Researcher: The target is a tetratricopeptide repeat protein from Clostridium celatum, or possibly one domain of it. Its site is mostly helical, with exposed aromatic side chains among charged ones.

The target sequence is: MLKSGDYYADVVANYTKAEEYYNLAKPFVSKTDEIYYKLAMLDVHQEKFEDAIVDLEEAINVNSENENYYRALGTIYFNENDNEKALEFIRKAFMVNENDVLTLNNAACYYMIVEEDVWRAYANIESAYDDMPKELDEKTKATIIDNYNKIKKVYDVVANDSGAVITVPTLELVY

The starting design, a 63-residue minibinder, is: MSDKSEEEREAEIDKEINKILYLLAKLIEDTDPEDLYDPSIKAIRRLEKKLEKLREIKKKRKK

Computed backbone of the complex, before any changes:
Amino acid sequence: MLKSGDYYADVVANYTKAEEYYNLAKPFVSKTDEIYYKLAMLDVHQEKFEDAIVDLEEAINVNSENENYYRALGTIYFNENDNEKALEFIRKAFMVNENDVLTLNNAACYYMIVEEDVWRAYANIESAYDDMPKELDEKTKATIIDNYNKIKKVYDVVANDSGAVITVPTLELVY
Amino acid sequence: MSDKSEEEREAEIDKEINKILYLLAKLIEDTDPEDLYDPSIKAIRRLEKKLEKLREIKKKRKK
């Protein structure tokens, strides 16, 4: 049932059928937080952000120690222009797993876009860039590298001229 | 250049040390050391470790 849900989500892109199989799987799995997370990611793909938040809150209710759920909430709230909640959940994801390079990427983006804090942005994106696991998927890796290059360009300017005007680059948080 | 002098290699290490010290100073200005939820705390620790490694490399080259 889980593999059928993944097939319809990832291969066919039939999110209605993926959801049906994930709900059928729920009573047969011990890690039901992972089912709620899969459902939330289907909702994100369909831009059903209110439903995604509900599913992520259910995932957290089952397992409060998975940084993926807080990181996803942080990104949803950031994209909905709720900066206060975005930071709250970025910080929660970091507290759960300080080594999650995706969370460090998102923190760097937040510091640059919302706070224009080049120092904290660069330090965090450099950490994400340097510590990327080899098995990280190529799309996510490319996103972090692109953010790193853009933030580094701003950092290099400001570090050589403290009075430089900052142009905030286009950056991408990840789920 | 493959044929760097010992003086050029030491200067490169010193330049990297100075870059790290500058960034650390700026982070400390902006970061509350008691705010353990701030991801910048990890960034500070990573930079301190990089600095330690560079200083050890410098000591070994002088032996």

Modeller: All structures and outcomes here come from computation, with nothing measured experimentally. The binder's first helix lies on target W119, while its loop and second helix reach target R91 and F94. Every target residue we discuss is numbered 90 or higher; lower numbers belong to the binder.

Researcher: Beginning in the first helix, how does K26S/D30I rate for affinity?

Modeller: Negative, by the prediction. S26 still touches target W119. I30 adds packing there, keeps the backbone hydrogen bond to R120 and removes a like charge near D117. That sounds favorable, so the contacts leave the loss unexplained.

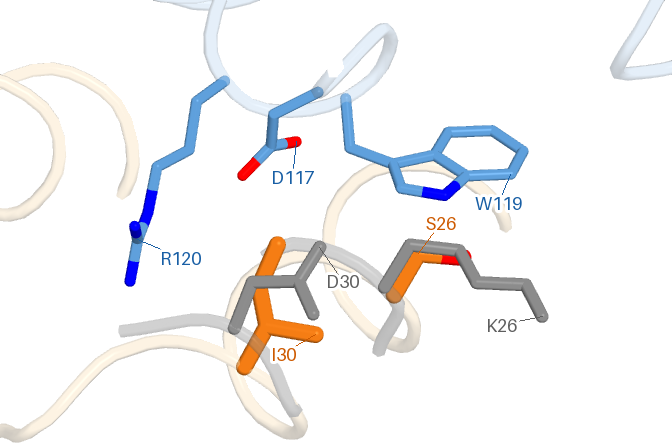
D30I and K26S beside target D117, W119 and R120, with old side chains gray, new ones orange and target residues blue. Here and below, any dashes link polar atoms that lie close in one sampled model; the text goes by what most predictions agree on, which may be fewer bonds.

Researcher: Does Y22F/K42W/A43H bind less well than the parent, our best design so far?

Modeller: Yes, far less well in the model. F22 packs as the tyrosine did. In the second helix, W42 loses the hydrogen bond to target N99, while H43 gains one to N124. D38 lets go of Y111, and P39 of A107. The larger rings may displace the binder, though no edit is isolated.

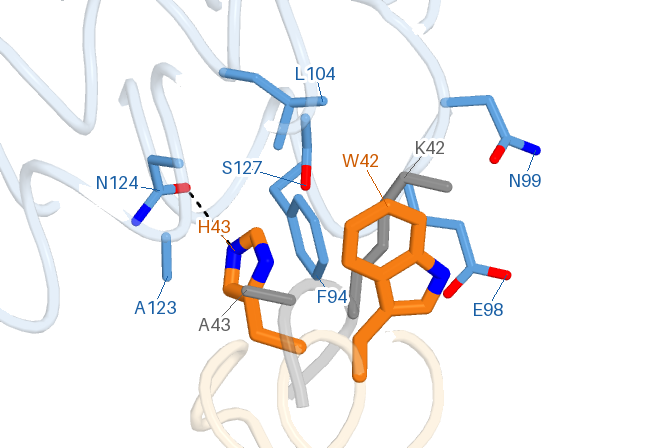
K42W and A43H among target F94, E98, N99, A123 and N124.

Researcher: Does D30W/K50D reduce affinity?

Modeller: Yes, predicted affinity falls. W30 keeps only the backbone bond to target R120. K50, in the second helix, forms salt bridges with E126 and D130, and aspartate makes no steady contact there. Putting an acid opposite acids is a plausible cause.

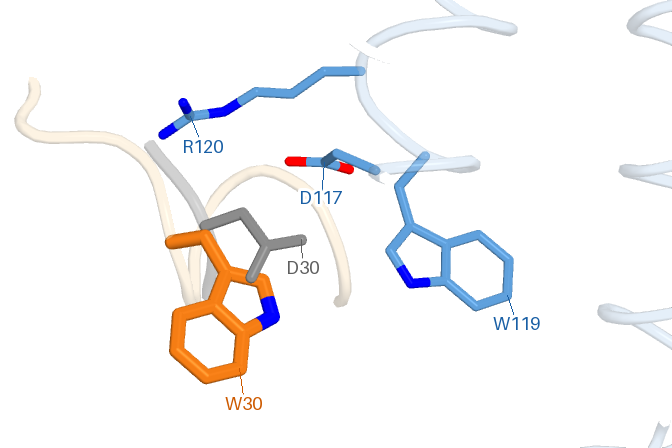
D30W near target D117, W119 and R120.

Researcher: Does S40L strengthen or weaken the complex?

Modeller: It is predicted to weaken it greatly, leaving no reliable binding arrangement. S40, early in the second helix, hydrogen-bonds to target N124. Leucine lacks the hydroxyl and probably needs more room than this spot offers.

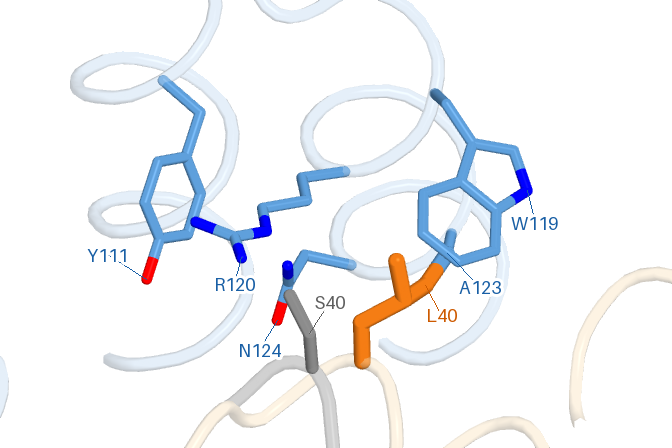
S40L among target Y111, R120, A123 and N124.

Researcher: How would you rate L36K/R46Y?

Modeller: Positive for predicted affinity, and it becomes the parent. In the loop, L36 only grazes target F94 and M95, whereas K36 rests against M95. Y46 gives up arginine's salt bridges with D130 and D131, but lies across E126, S127 and D130 and hydrogen-bonds to D130. A broad ring with a polar tip may suit that surface, although the edits share the credit.

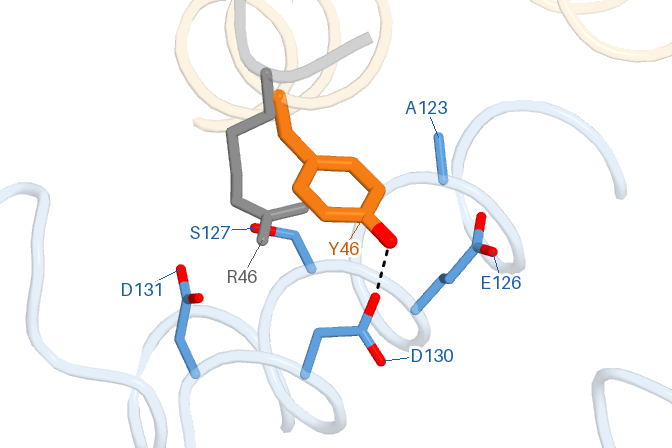
R46Y against target E126, S127, D130 and D131.

Researcher: Does K19R/P39I bind less well than this parent?

Modeller: Yes, it is expected to. In the first helix, K19 hardly reaches target Y155, while R19 hydrogen-bonds to Y122 and pairs with E126. At the start of the second helix, I39 adds I90 and R91 to proline's contacts with F94 and A107. But K36, Y37 and D38 all lose contacts, suggesting a disturbed loop.

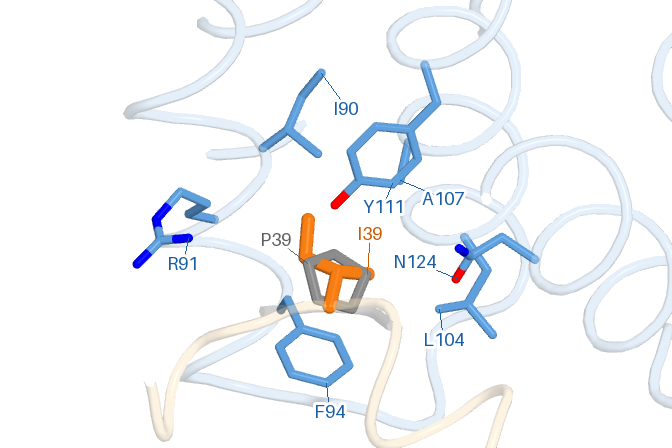
P39I among target I90, R91, F94 and A107.

Researcher: Does P39D lower affinity?

Modeller: Yes, predicted affinity drops sharply, and the model cannot place the binder with confidence. P39 sits against target F94 and A107, a nonpolar patch where burying a charge is probably costly.

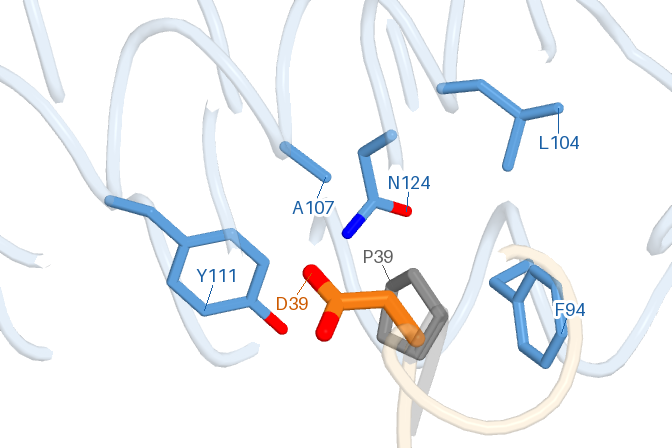
P39D, laid onto the parent's pose, near target F94, L104 and A107.

Researcher: Is the complex stronger or weaker with L23K?

Modeller: Much weaker, as computed. L23, in the first helix, nestles against target W119, Y122 and A123. Lysine instead contacts Y155 and forms a salt bridge with E126, which apparently cannot replace that hydrophobic fit.

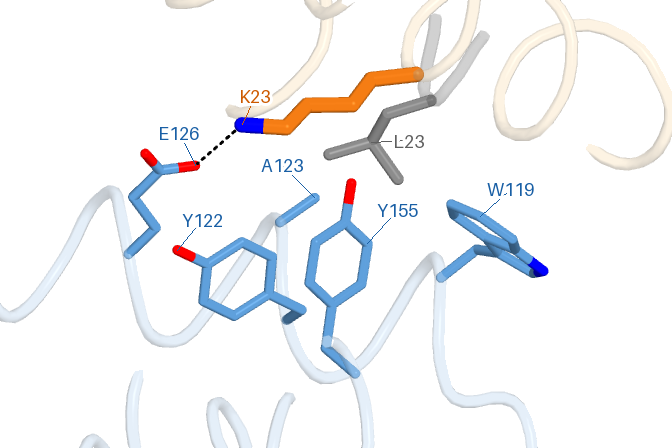
L23K among target W119, Y122, A123, E126 and Y155.

Researcher: What is your rating for L23W/K42N?

Modeller: Strongly negative in the prediction, with no dependable pose. Tryptophan may be too large for leucine's place, and asparagine too short to lie along target F94 and L104 and reach N99 as K42 does. Either could be responsible.

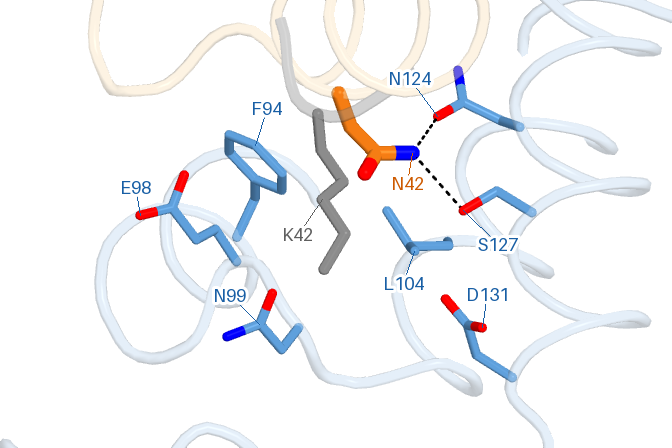
K42N near target F94, N99 and L104.

Researcher: Does K36L/R45K/Y46K bind less well than the parent?

Modeller: Yes, modelled binding is poorer. L36 goes back to skimming target M95, and K45, in the second helix, loses arginine's salt bridge with E98. K46 bonds to S127 and D131 but gives up tyrosine's coverage of E126 and D130. The new polar contacts seem not to cover these losses.

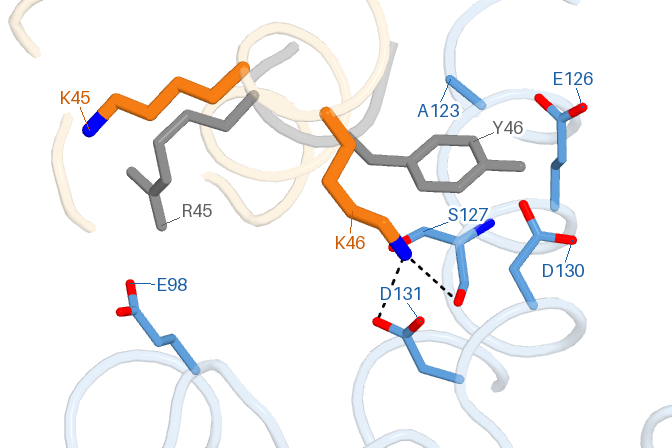
Y46K and R45K facing target E98, E126, S127, D130 and D131.

Researcher: Does K19R/Y37E/K42R reduce affinity?

Modeller: No, predicted affinity rises, and this variant is the new parent. R19 again engages target Y122 and E126. In the loop, E37 keeps tyrosine's packing on R91 and M95 and adds a salt bridge with R91. R42 retains lysine's contacts, adding hydrogen bonds to S127 and the E98 backbone and a salt bridge with D131. Each edit puts a charge beside its opposite, but their contributions cannot be separated.

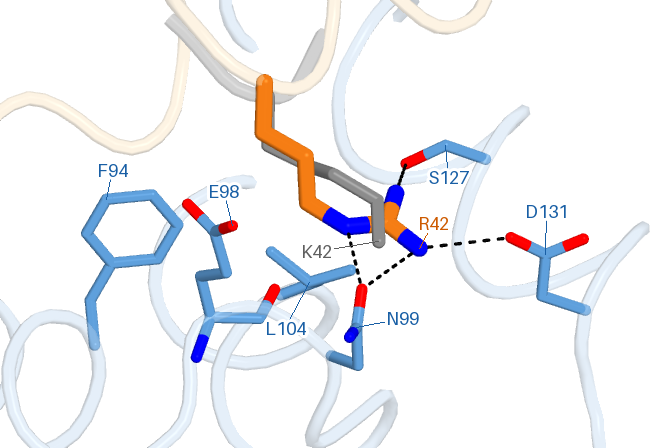
K42R among target F94, E98, N99, L104, S127 and D131.

Researcher: Does E16K strengthen the complex or weaken it?

Modeller: The model says it weakens it. E16, in the first helix, is close to the like-charged target E126, yet lysine makes no lasting contact there. Meanwhile R19 loses its bonds to Y122 and E126. Perhaps E16 helps position that arginine, while lysine repels it.

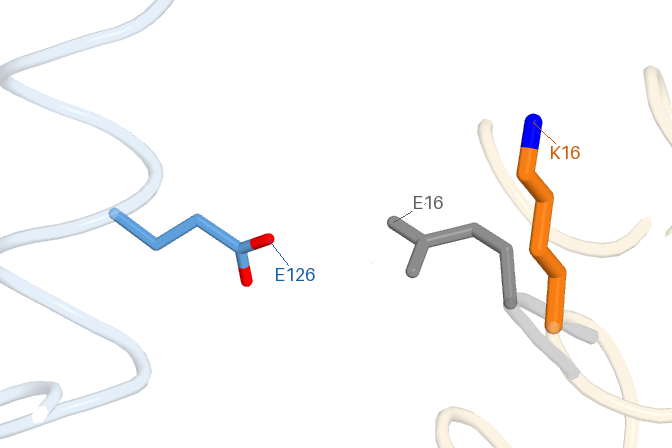
E16K near target E126.

Researcher: Where does K26E/E37S/R45H fall for affinity?

Modeller: On the negative side, computationally. E26 still lies against target W119. S37 trades the salt bridge with R91 for a hydrogen bond, and H45 loses the pairing with E98. The missing charge pairs are a likely explanation.

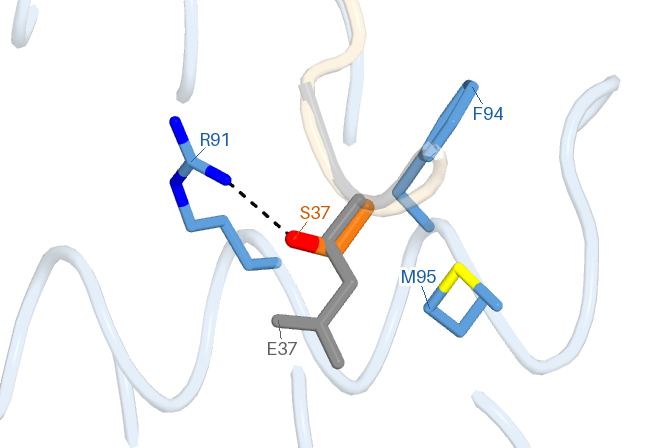
E37S beside target R91, F94 and M95.

Researcher: Does P39I alone bind less well than the parent?

Modeller: Yes, according to the prediction. Isoleucine keeps target F94 and A107 and reaches R91, but E37 stops packing on R91, D38 loses its bond to Y111, and S40 its bond to N124. Proline's compact, rigid ring may hold these neighbors in place.

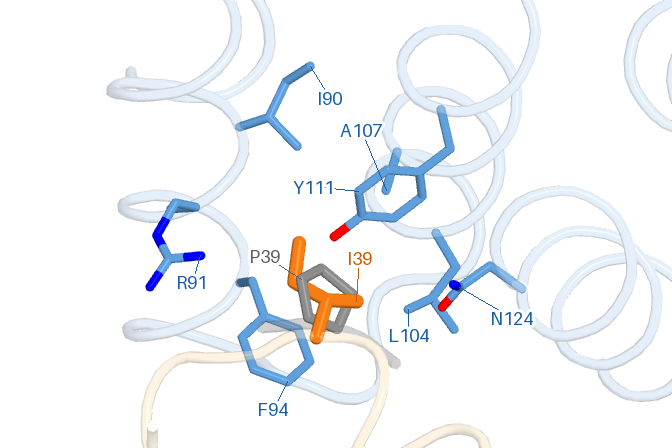
P39I beside target R91, F94, A107, Y111 and N124.

Researcher: Does T31V cost any affinity?

Modeller: No, computed affinity increases, so the edit joins the parent. T31, in the loop, only brushes target R120. Valine swaps the hydroxyl for a methyl group and settles against that arginine, while D30 gains a salt bridge with it. A nonpolar group probably suits the hydrocarbon stretch of R120.

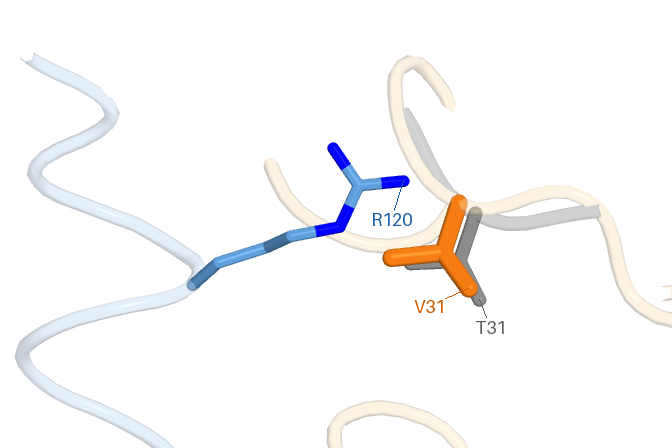
T31V beside target R120.

Researcher: Does P39I/K63S strengthen or weaken this complex?

Modeller: It weakens it in the model. Position 63, the binder's C-terminus, makes no steady target contact with either residue. I39 again reaches target R91, while V31 and E37 lose packing and D38 loses Y111, which points toward the proline replacement.

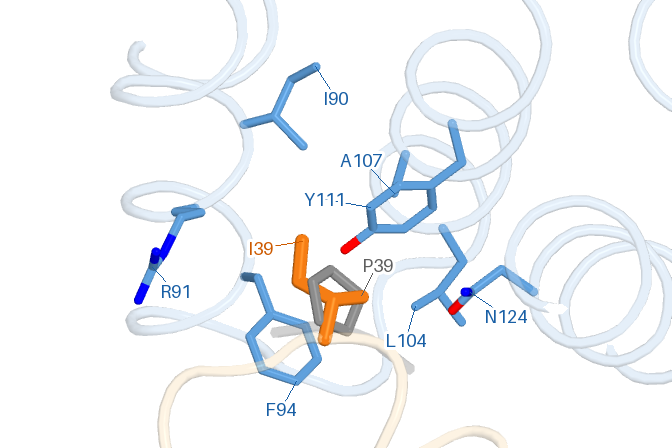
P39I near target R91, F94, A107 and Y111.

Researcher: How does E37Q/D38S rate?

Modeller: Negative for expected affinity. Q37 keeps target M95 but loses R91. In the parent's loop, D38 hydrogen-bonds to Y111 and pairs with R120, whereas serine makes only glancing contacts. Neutral side chains seem a poor match for these arginines.

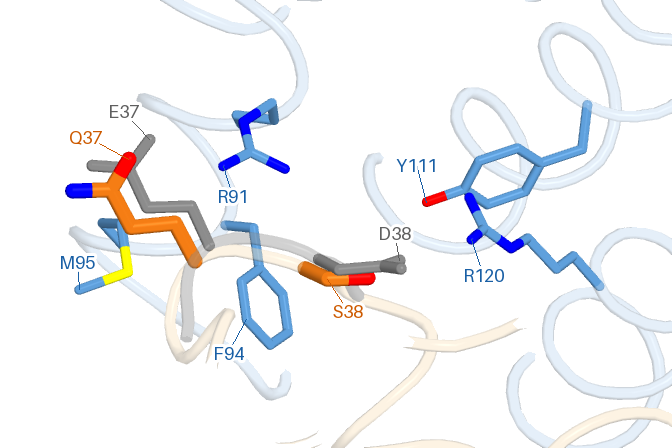
E37Q and D38S facing target R91, M95, Y111 and R120.

Researcher: Does the D38W variant bind less well?

Modeller: Yes, much less well by prediction. Tryptophan still hydrogen-bonds to target Y111 and packs on Y111 and R120, but the salt bridge is gone, and V31 and E37 lose packing. The position appears to need a small acid more than extra surface.

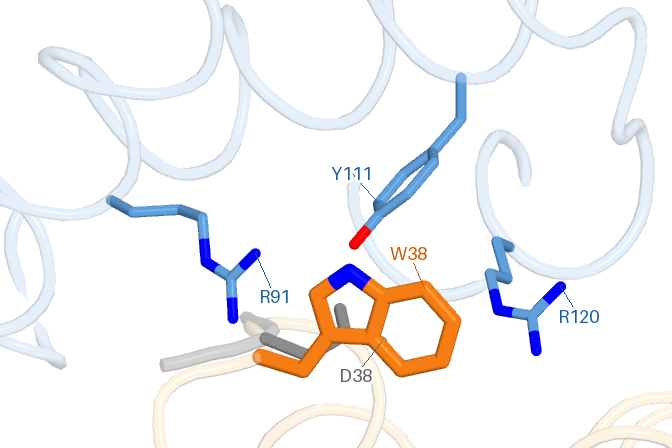
D38W among target R91, Y111 and R120.

Researcher: Does P39I by itself reduce the current parent's affinity?

Modeller: Yes, modelled affinity decreases. Isoleucine again adds contact with target R91, but D35 loses its salt bridge there, E37 its packing there, and V31 its packing on R120. Once more, the gain seems to come at the loop's expense.

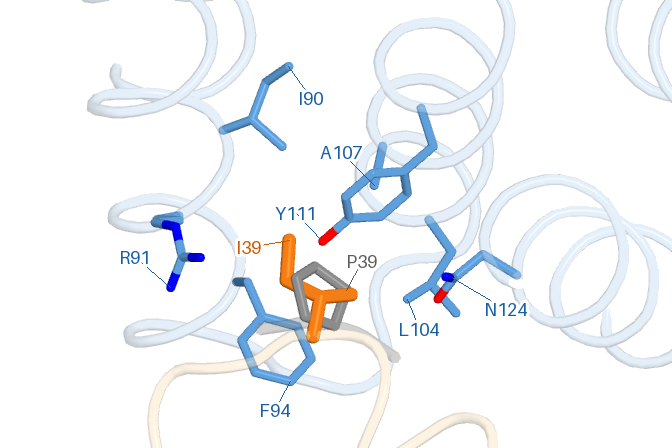
P39I against target R91, F94 and A107.

Researcher: Which design is best overall?

Modeller: The one carrying K19R/T31V/L36K/Y37E/K42R/R46Y. It is predicted to bind far better than the start, with a confidently modelled interface.

Its sequence is: MSDKSEEEREAEIDKEINRILYLLAKLIEDVDPEDKEDPSIRAIRYLEKKLEKLREIKKKRKK

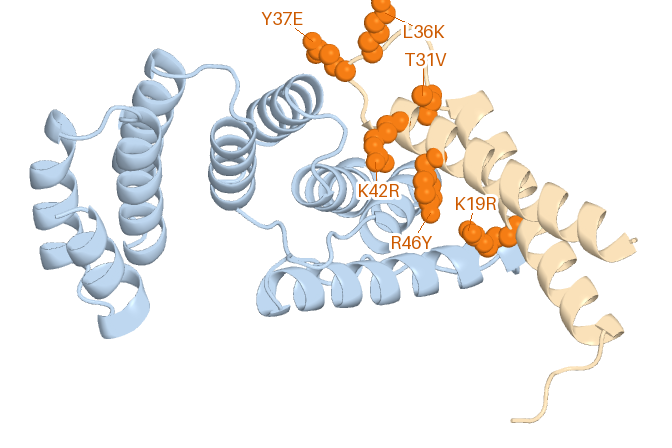
The final complex, with the target pale blue, the binder pale orange and side chains that differ from the start as orange spheres.

Researcher: What does this target want from a binder?

Modeller: The predictions favor close-fitting nonpolar contacts surrounded by matched charges. In the first helix, Y22, L23, K26 and L27 cover target W119, with leucine preferred at 23, and R19 reaches Y122 and E126. The loop offers acids at 35 and 37 for target R91, a small acid at 38 for Y111 and R120, and valine at 31 against R120.

In the second helix, the predictions favor proline at 39 on target F94 and A107, and small, polar serine at 40 by N124. Long basic side chains at 42, 45 and 50 meet target D131, E98, E126 and D130, while tyrosine at 46 lies over S127 and D130. Several of these preferences rest on combined edits and are less certain.

The predictions argue against charge at 23 or 39, bulk at 38 or 40, and giving up the loop's salt bridges. They also discourage adding a contact, or removing an apparent repulsion as at 16, when neighboring residues lose their hold as a result.